The site on this target, a DUF493 domain-containing protein from Bacteroidota, poses a problem of mixed chemistry. A binder must cover helices bearing both nonpolar and charged side chains, satisfy exposed backbone along the strands, and accommodate a loop rich in lysine and arginine.

Target sequence: MEQEEEKDFYDRLRKELAESTSWPSDYLFKFIVATDDNKIQTIHKIFDNSGAVIESRQSRKGKYTSISVTIHLADPDAVIEYYKQVSRIEGVISL

Starting antibody Fv: VH: EVQLVQSGAEVKKPGASVKVSCKASGYTFPLSLLSWVRQAPGQRLEWMGYIQGFNFRIKYNEKFTGRVTITRDTSASTAYMELSSLRSEDTAVYYCARLYNEKDSGEFNYLDYWGQGTLVTVSS VL: DIQMTQSPSSLSASVGDRVTITCRASQDDVEVFNWYQQKPGKAPKLLLYYDGSLQSGVPSRFSGSGSGTDYTLTISSLQPEDFATYFCQQFDIMGITFGGGTKVEIK

Predicted structure:
Amino acid sequence: MEQEEEKDFYDRLRKELAESTSWPSDYLFKFIVATDDNKIQTIHKIFDNSGAVIESRQSRKGKYTSISVTIHLADPDAVIEYYKQVSRIEGVISL
Amino acid sequence: EVQLVQSGAEVKKPGASVKVSCKASGYTFPLSLLSWVRQAPGQRLEWMGYIQGFNFRIKYNEKFTGRVTITRDTSASTAYMELSSLRSEDTAVYYCARLYNEKDSGEFNYLDYWGQGTLVTVSS
Amino acid sequence: DIQMTQSPSSLSASVGDRVTITCRASQDDVEVFNWYQQKPGKAPKLLLYYDGSLQSGVPSRFSGSGSGTDYTLTISSLQPEDFATYFCQQFDIMGITFGGGTKVEIK
Repeated sequence: MEQEEEKDFYDRLRKELAESTSWPSDYLFKFIVATDDNKIQTIHKIFDNSGAVIESRQSRKGKYTSISVTIHLADPDAVIEYYKQVSRIEGVISL
Repeated sequence: EVQLVQSGAEVKKPGASVKVSCKASGYTFPLSLLSWVRQAPGQRLEWMGYIQGFNFRIKYNEKFTGRVTITRDTSASTAYMELSSLRSEDTAVYYCARLYNEKDSGEFNYLDYWGQGTLVTVSS
Repeated sequence: DIQMTQSPSSLSASVGDRVTITCRASQDDVEVFNWYQQKPGKAPKLLLYYDGSLQSGVPSRFSGSGSGTDYTLTISSLQPEDFATYFCQQFDIMGITFGGGTKVEIK
């Protein structure tokens, strides 16, 4: 059930990415996590050696960290692969 | 132009269930995070929960735990909220709203687009 | 749970008046703070988000400020279309909390 929903999600996302933009293209990921050095470091590591530009910003009390990743990607499947990796981080929100 | 279009008003008896739909258009739905918020007559807005397609995470307000079910149908670009074991105090307008920041400014979560609302009346 | 207390609950004002609405958090733990306008029979509309930034299309007569537990929304010169109810909202990882609202009525 959850596996079928995940497949439908990525199939639809792939289609929409392919239709909305020509590839290769720049892509912006926006993630929010409860501030946790391990979670933040994990996101940085996922994008290591990708040529990504990563910007982070803490909320006013430092409770949350917003992470923006700008990266040039070849196709929608490259985008999806990054989403799959980040999705393993507990409590991550994607915007 | 982002649009969230909700199903029509409903009249229910105590003990029944209601399922409200919210059809999205004008943006990339698979990534969207949709929140459900209700407002009883003359009362404050009350958050019920949200659903995120990215990792299939659902977060419920514990006040409604056991009674609310939030789901989505990605192929139909539609989210659903079902509230069971209805009581008279569940009479309210129910809204779906997108929890999103589409700008690259780094701002945190807010409800930028709202559905038109669905009145659910629970009466004997 | 953070509770949000708005004051006043209602006020009467004339076109051209300066209006100030306050929202107080029960704890100094507010991370995100947003303001919404709601007209009768309509869904809320986002006015200000985060640090007092204006949502697209919102007139500059709306401004927000605050820190710690105390936040304010100011309408510098009230217009006929501004008669509405205004809500504050905070975001916490545990959920979303709204203030009780402030109804701004014509005098």

Binder residues are labelled HC (heavy chain) or LC (light chain) and numbered sequentially along each chain; unlabelled residues belong to the target. All structures and changes in binding come from computation, and none has been measured. Each variant is built on, and compared with, the best design so far, called the incumbent.

In the starting model, CDR-H1 lies against the helix carrying Phe9, Leu13 and Glu16, while CDR-H2 reaches Tyr83 and the stretch from Val92 to Ser94. CDR-H3 meets the strands around Ile32 and Ser66, and the LC faces the loop from Ser59 to Lys63.

If we introduce HC threonine 28 to isoleucine, the prediction is tighter binding. This CDR-H1 threonine only grazes Leu13 and Glu16; isoleucine extends that light contact to Leu17 and Ser20. A larger nonpolar side chain plausibly covers the helix better, although new hydrogen bonds from the distant LC may also contribute. The variant becomes the incumbent.

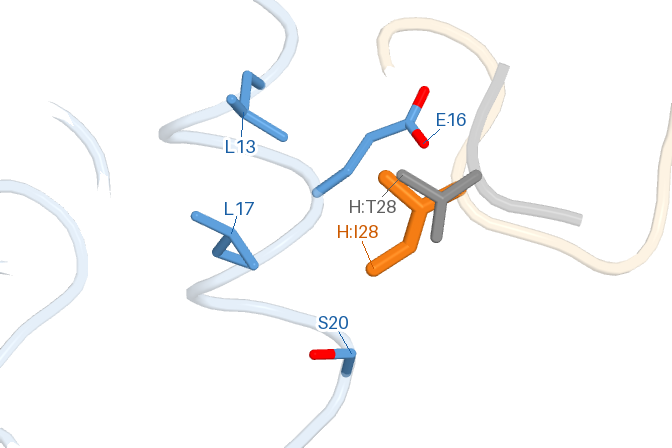
HC threonine 28 to isoleucine beside Leu13, Glu16, Leu17 and Ser20, with the old side chain gray, the new one orange and target residues blue. Throughout, dashed lines are the polar contacts of just the one model drawn; the text goes by what most predictions agree on, which may be fewer bonds.

Introduced into this binder, HC proline 30 to lysine is a neutral change for predicted binding. Lysine keeps the proline's contacts with Phe9, Arg12 and Leu13 and forms a salt bridge with Glu16. The backbone of HC Phe29 loses its hydrogen bond to that same glutamate, which may cancel the gain. Proline stays.

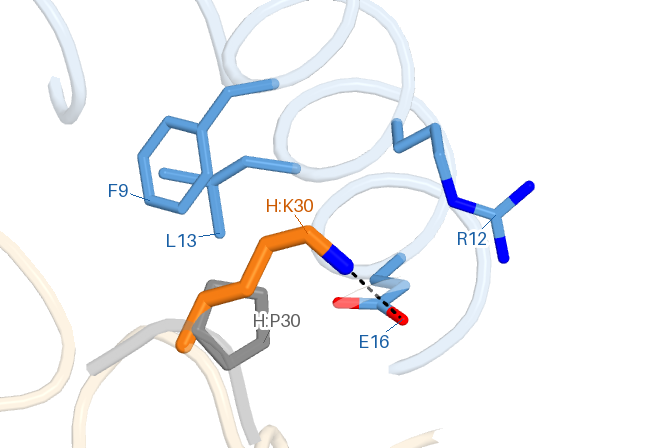
HC proline 30 to lysine, with Phe9, Arg12, Leu13 and Glu16.

HC asparagine 55 to lysine together with HC arginine 57 to glycine is likely, relative to the incumbent, detrimental to binding. The original CDR-H2 residues hydrogen-bond to the backbone of Val92 and Gly91, respectively. Lysine instead pairs with Glu2, glycine makes no lasting contact, and HC Gln52 loses its hold on Val92 and Ile93. The salt bridge seems poor compensation, but the effects of the two substitutions cannot be separated.

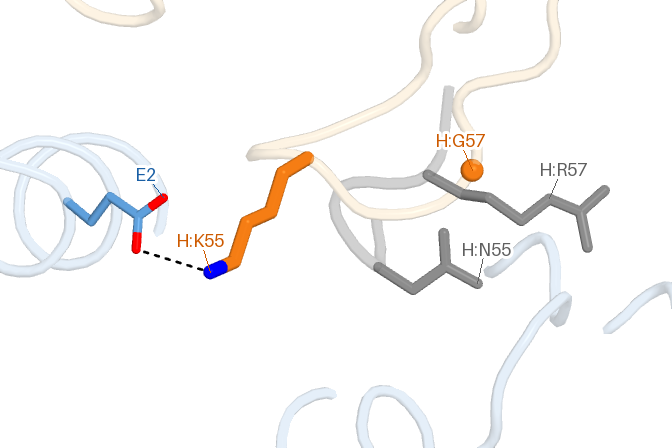
HC asparagine 55 to lysine and HC arginine 57 to glycine, with Glu2 and the old binder laid onto the new pose.

With HC isoleucine 28 to histidine, we expect looser binding. Histidine hydrogen-bonds to Glu16 but gives up the light contacts with Leu13, Leu17 and Ser20, and the bond from HC Phe29 to Glu16 disappears. This part of the helix appears to reward nonpolar coverage more than a polar partner.

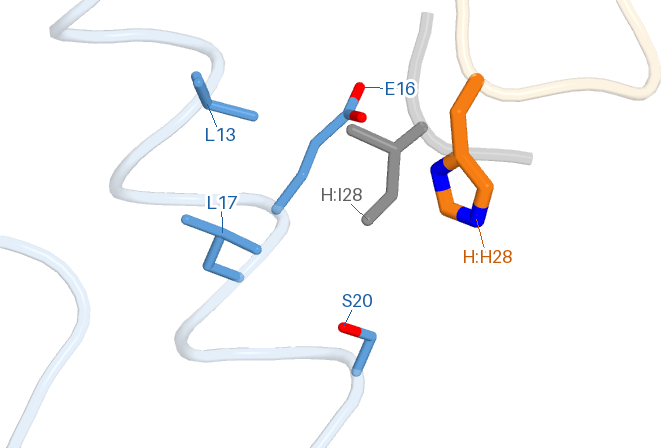
HC isoleucine 28 to histidine, with Leu13, Glu16, Leu17 and Ser20.

In this binder, HC phenylalanine 54 to isoleucine leaves predicted binding about the same. The CDR-H2 ring rests against Tyr83, Val86, Ser87, Val92 and Ser94; isoleucine retains Tyr83 and Ser94 and adds Phe9. Neighbouring hydrogen bonds to Val92 are lost, yet a bulky aliphatic group seems an adequate replacement for the ring. The incumbent stands.

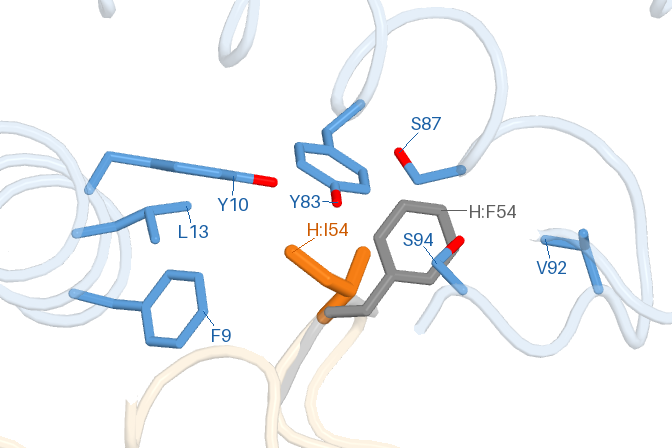
HC phenylalanine 54 to isoleucine, with Phe9, Tyr83, Ser87, Val92 and Ser94.

HC glutamine 52 to alanine is likely neutral for binding the target. Glutamine, in CDR-H2, hydrogen-bonds to the backbone of Val92 and Ser94 and touches Ile93, whereas alanine has no persistent contact. Those bonds may barely repay the cost of removing water from the polar groups. Glutamine is retained.

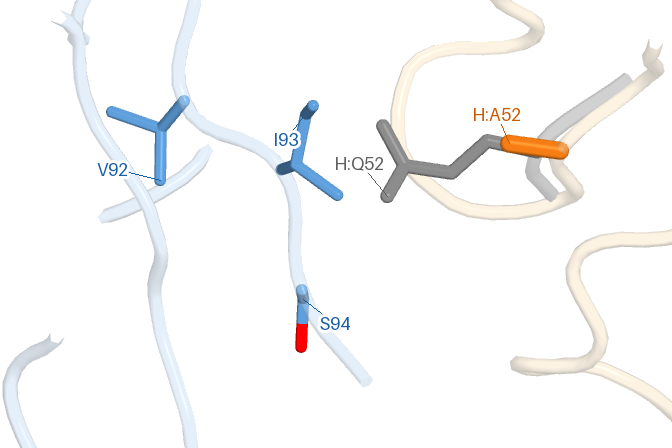
HC glutamine 52 to alanine, with Val92, Ile93 and Ser94.

If we introduce HC phenylalanine 108 to isoleucine, the model gives looser binding. The CDR-H3 ring spans Ile32, Gln58, Ser59, Tyr64, Thr65 and Ser66. Isoleucine keeps only Ile32 of these and picks up Ile93, while LC hydrogen bonds to Gln58 and Arg60 lapse. A branched side chain probably cannot cover this broad surface as a flat ring does.

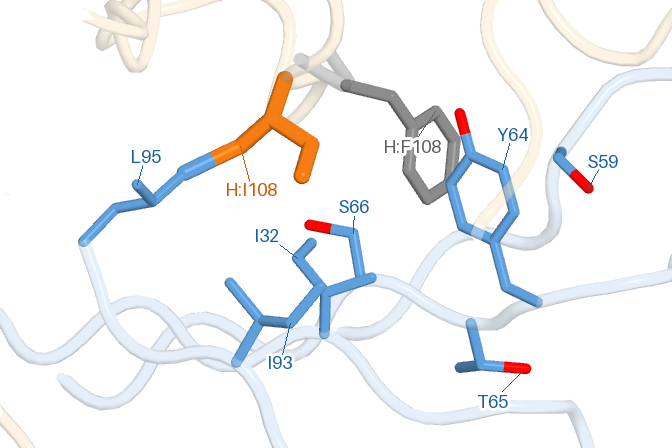
HC phenylalanine 108 to isoleucine, with Ile32, Ser59, Tyr64, Ser66 and Ile93.

Introduced together, HC glycine 53 to isoleucine and HC lysine 103 to proline are a predicted improvement for binding. Their own contacts hardly change: HC position 53 still brushes Phe9, and HC position 103 keeps its backbone hydrogen bond to Lys30. Nearby, HC Ile28 settles against Leu17 and HC Phe54 against Phe9 and Tyr10. Both substitutions restrict backbone motion and may stiffen CDR-H2 and CDR-H3, though neither can be credited alone. Both are carried forward.

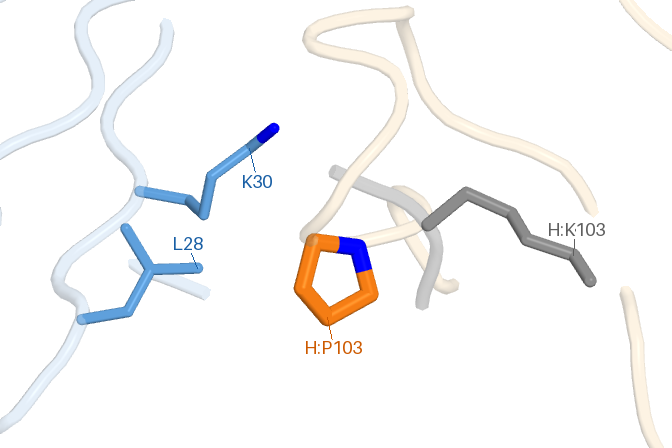
HC lysine 103 to proline, with Leu28 and Lys30.

HC glutamine 52 to leucine combined with LC glutamate 31 to tyrosine is likely, relative to the incumbent, highly detrimental to binding. The complex cannot be modelled reliably, so the new contacts are unknown. The CDR-L1 glutamate had hydrogen-bonded to Ser59 and the backbone of Lys61 and Lys63. Since alanine is tolerated at HC position 52, suspicion falls on replacing an acid suited to this basic loop, but leucine could also interfere.

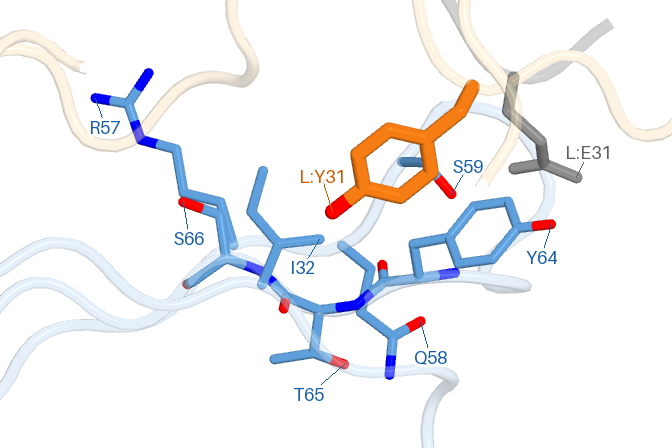
LC glutamate 31 to tyrosine, with the variant laid onto the earlier pose near Arg57, Gln58, Ser59 and Tyr64.

With HC glutamine 52 to methionine and LC aspartate 92 to tyrosine, we expect much looser binding. Methionine keeps the Ile93 contact but drops the bonds to Val92 and Ser94. In CDR-L3, tyrosine forfeits the aspartate's salt bridge with Lys63 and hydrogen bond to Tyr64, which it now only skims. LC Asp29 takes up Lys63 without rescuing the variant. The missing LC aspartate is a plausible cause, although it is not tested alone.

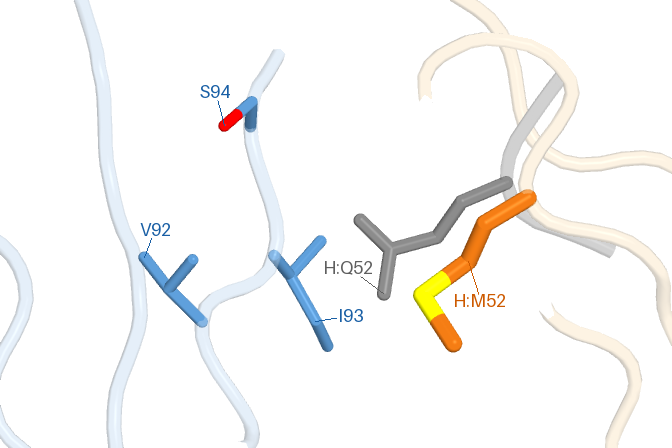
HC glutamine 52 to methionine, with Val92, Ile93 and Ser94.

Introduced into this binder, HC phenylalanine 108 to leucine is a large setback for predicted binding. Leucine holds none of the ring's contacts with Ile32, Tyr64 and their neighbours. Taken with the isoleucine variant, this suggests that hydrophobicity alone is insufficient here and that the ring's shape and reach matter.

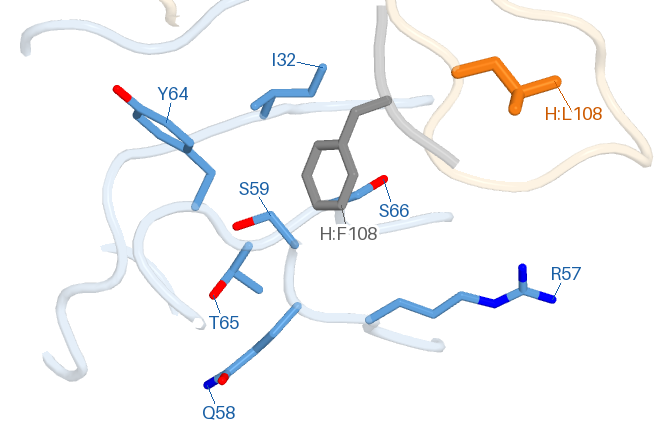
HC phenylalanine 108 to leucine, with Ile32, Gln58, Ser59, Tyr64 and Ser66.

HC leucine 99 to lysine is likely beneficial for binding the target. Leucine, at the base of CDR-H3, scarcely reaches Leu95, whereas lysine lies against it. The backbone of HC Ser105 also gains a hydrogen bond to Lys30. The longer side chain may simply close a gap; Leu95 ends the target chain, so attraction to its carboxylate is conceivable, but no salt bridge is seen. This variant becomes the incumbent.

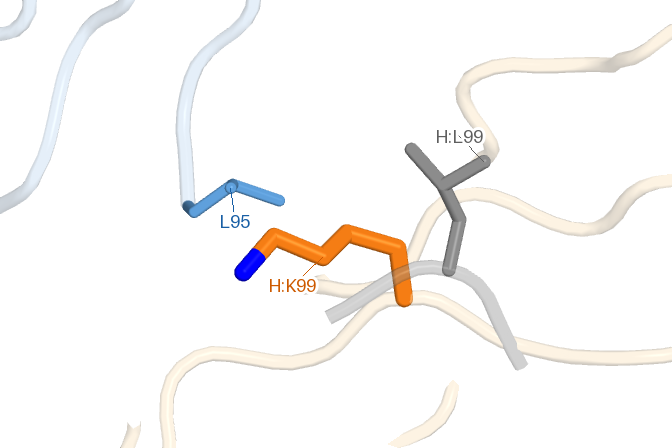
HC leucine 99 to lysine, with Leu95.

If we introduce LC aspartate 29 to isoleucine, predicted binding holds steady. Either residue makes only glancing contact with Lys61, so this CDR-L1 acid appears peripheral. LC Asp92 also loses its salt bridge with Lys63 at no evident cost, a caution against attributing too much to that bridge alone. Aspartate stays.

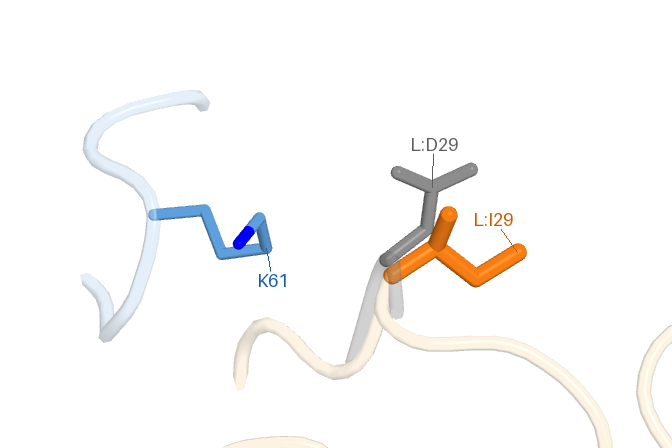
LC aspartate 29 to isoleucine, with Lys61.

Introduced as a pair, LC phenylalanine 91 to serine and LC isoleucine 93 to tyrosine are a setback for predicted binding. Neither residue at LC position 91 contacts the target consistently. Tyrosine keeps the isoleucine's contact with Tyr64 and adds Ile32, but loses the backbone hydrogen bond to Tyr64, while LC Asp92 gains one. These contacts do not explain the decline; the removed phenylalanine may have supported CDR-L3 from within.

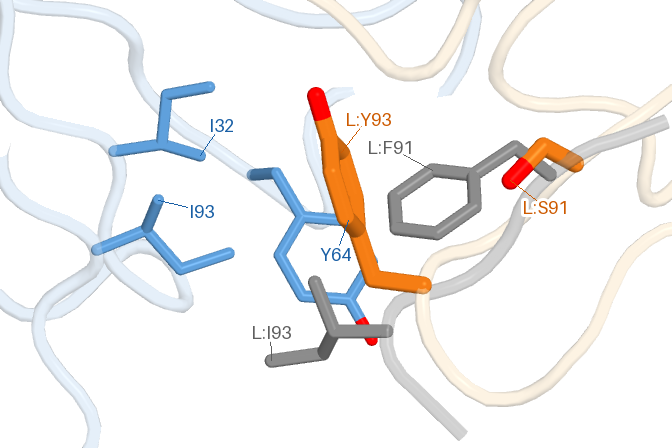
LC isoleucine 93 to tyrosine and LC phenylalanine 91 to serine, with Ile32, Tyr64 and Ile93.

HC isoleucine 28 to alanine is likely, relative to the incumbent, strongly detrimental to binding. Isoleucine by now sits firmly against Glu16 and Leu17, while alanine barely reaches Glu16. Together with the threonine and histidine results, this implies that the position needs both bulk and nonpolar character.

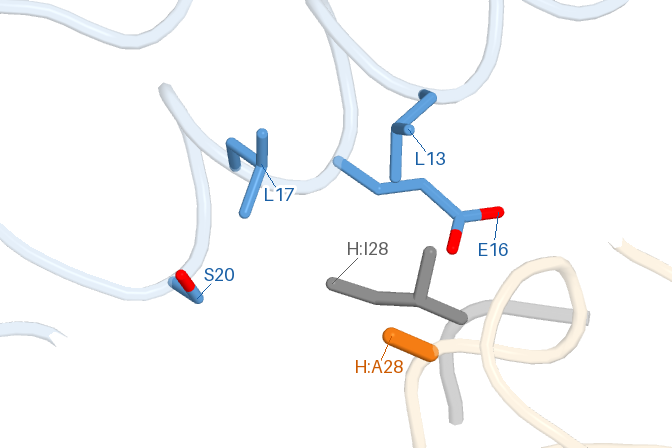
HC isoleucine 28 to alanine, with Leu13, Glu16, Leu17 and Ser20.

If we introduce HC phenylalanine 54 to asparagine, the prediction is far looser binding. The incumbent's ring nestles among Phe9, Tyr10, Leu13 and Tyr83. Asparagine keeps Tyr83 and hydrogen-bonds to the Ser94 backbone but abandons the rest, and CDR-H1 loses contacts with Leu13 and Leu17. Because isoleucine was tolerated in an earlier incumbent, the requirement is probably hydrophobic bulk more than aromaticity.

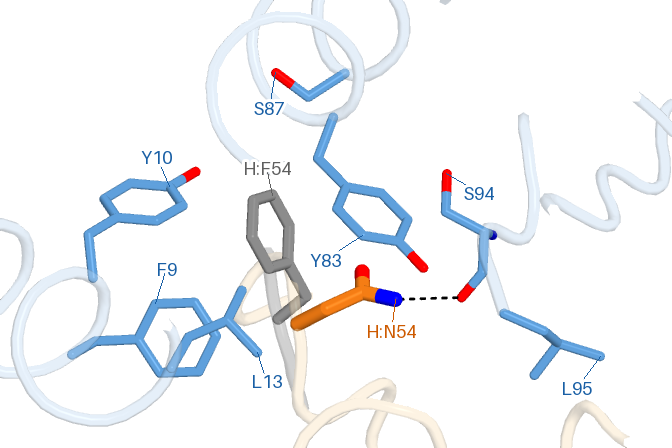
HC phenylalanine 54 to asparagine, with Phe9, Tyr10, Leu13, Tyr83 and Ser94.

Introduced into this binder, HC leucine 31 to tryptophan is a severe setback for predicted binding. The CDR-H1 leucine fits against Leu13 and Tyr83, and with tryptophan no dependable model of the complex emerges. The indole may be too large for the space between these helices.

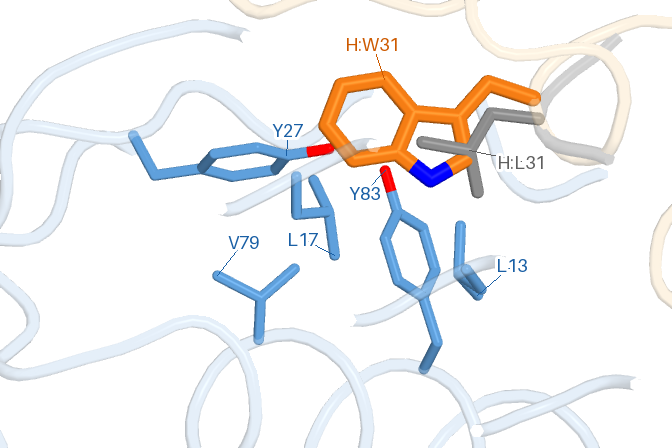
HC leucine 31 to tryptophan, with the variant laid onto the earlier pose near Leu13, Leu17, Tyr27, Val79 and Tyr83.

The best design overall carries HC Ile28, Ile53, Lys99 and Pro103, with the LC unchanged. It is predicted to bind far better than the starting Fv, and its interface is modelled with confidence.

Final design: VH: EVQLVQSGAEVKKPGASVKVSCKASGYIFPLSLLSWVRQAPGQRLEWMGYIQIFNFRIKYNEKFTGRVTITRDTSASTAYMELSSLRSEDTAVYYCARKYNEPDSGEFNYLDYWGQGTLVTVSS VL: DIQMTQSPSSLSASVGDRVTITCRASQDDVEVFNWYQQKPGKAPKLLLYYDGSLQSGVPSRFSGSGSGTDYTLTISSLQPEDFATYFCQQFDIMGITFGGGTKVEIK

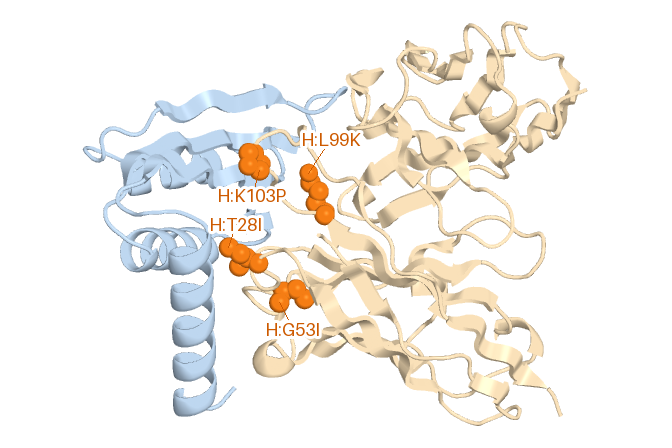
The whole final complex, with the target pale blue, the binder pale orange and side chains that differ from the start as orange spheres.

For this target, the predictions favor well-fitted nonpolar side chains against the helices: isoleucine at HC 28 beside Glu16 and Leu17, leucine at HC 31 against Leu13 and Tyr83, and phenylalanine or a comparable hydrophobe at HC 54. On the strands they favor an aromatic ring at HC 108, spanning Ile32 and Tyr64, and lysine at HC 99 reaching Leu95. HC Ile53 and Pro103 are favored as a pair. At the basic loop they support keeping LC Glu31 and Asp92, although that evidence comes only from double substitutions.

HC 30 and LC 29 tolerate the replacements tried, and HC 52 tolerates alanine. The predictions disfavor small or polar residues at HC 28, a polar residue at HC 54, tryptophan at HC 31 and aliphatic replacements at HC 108, as well as the paired substitutions tried at HC 55 and 57 and at LC 91 and 93. Above all, they argue against giving up nonpolar coverage of the helices for an isolated hydrogen bond.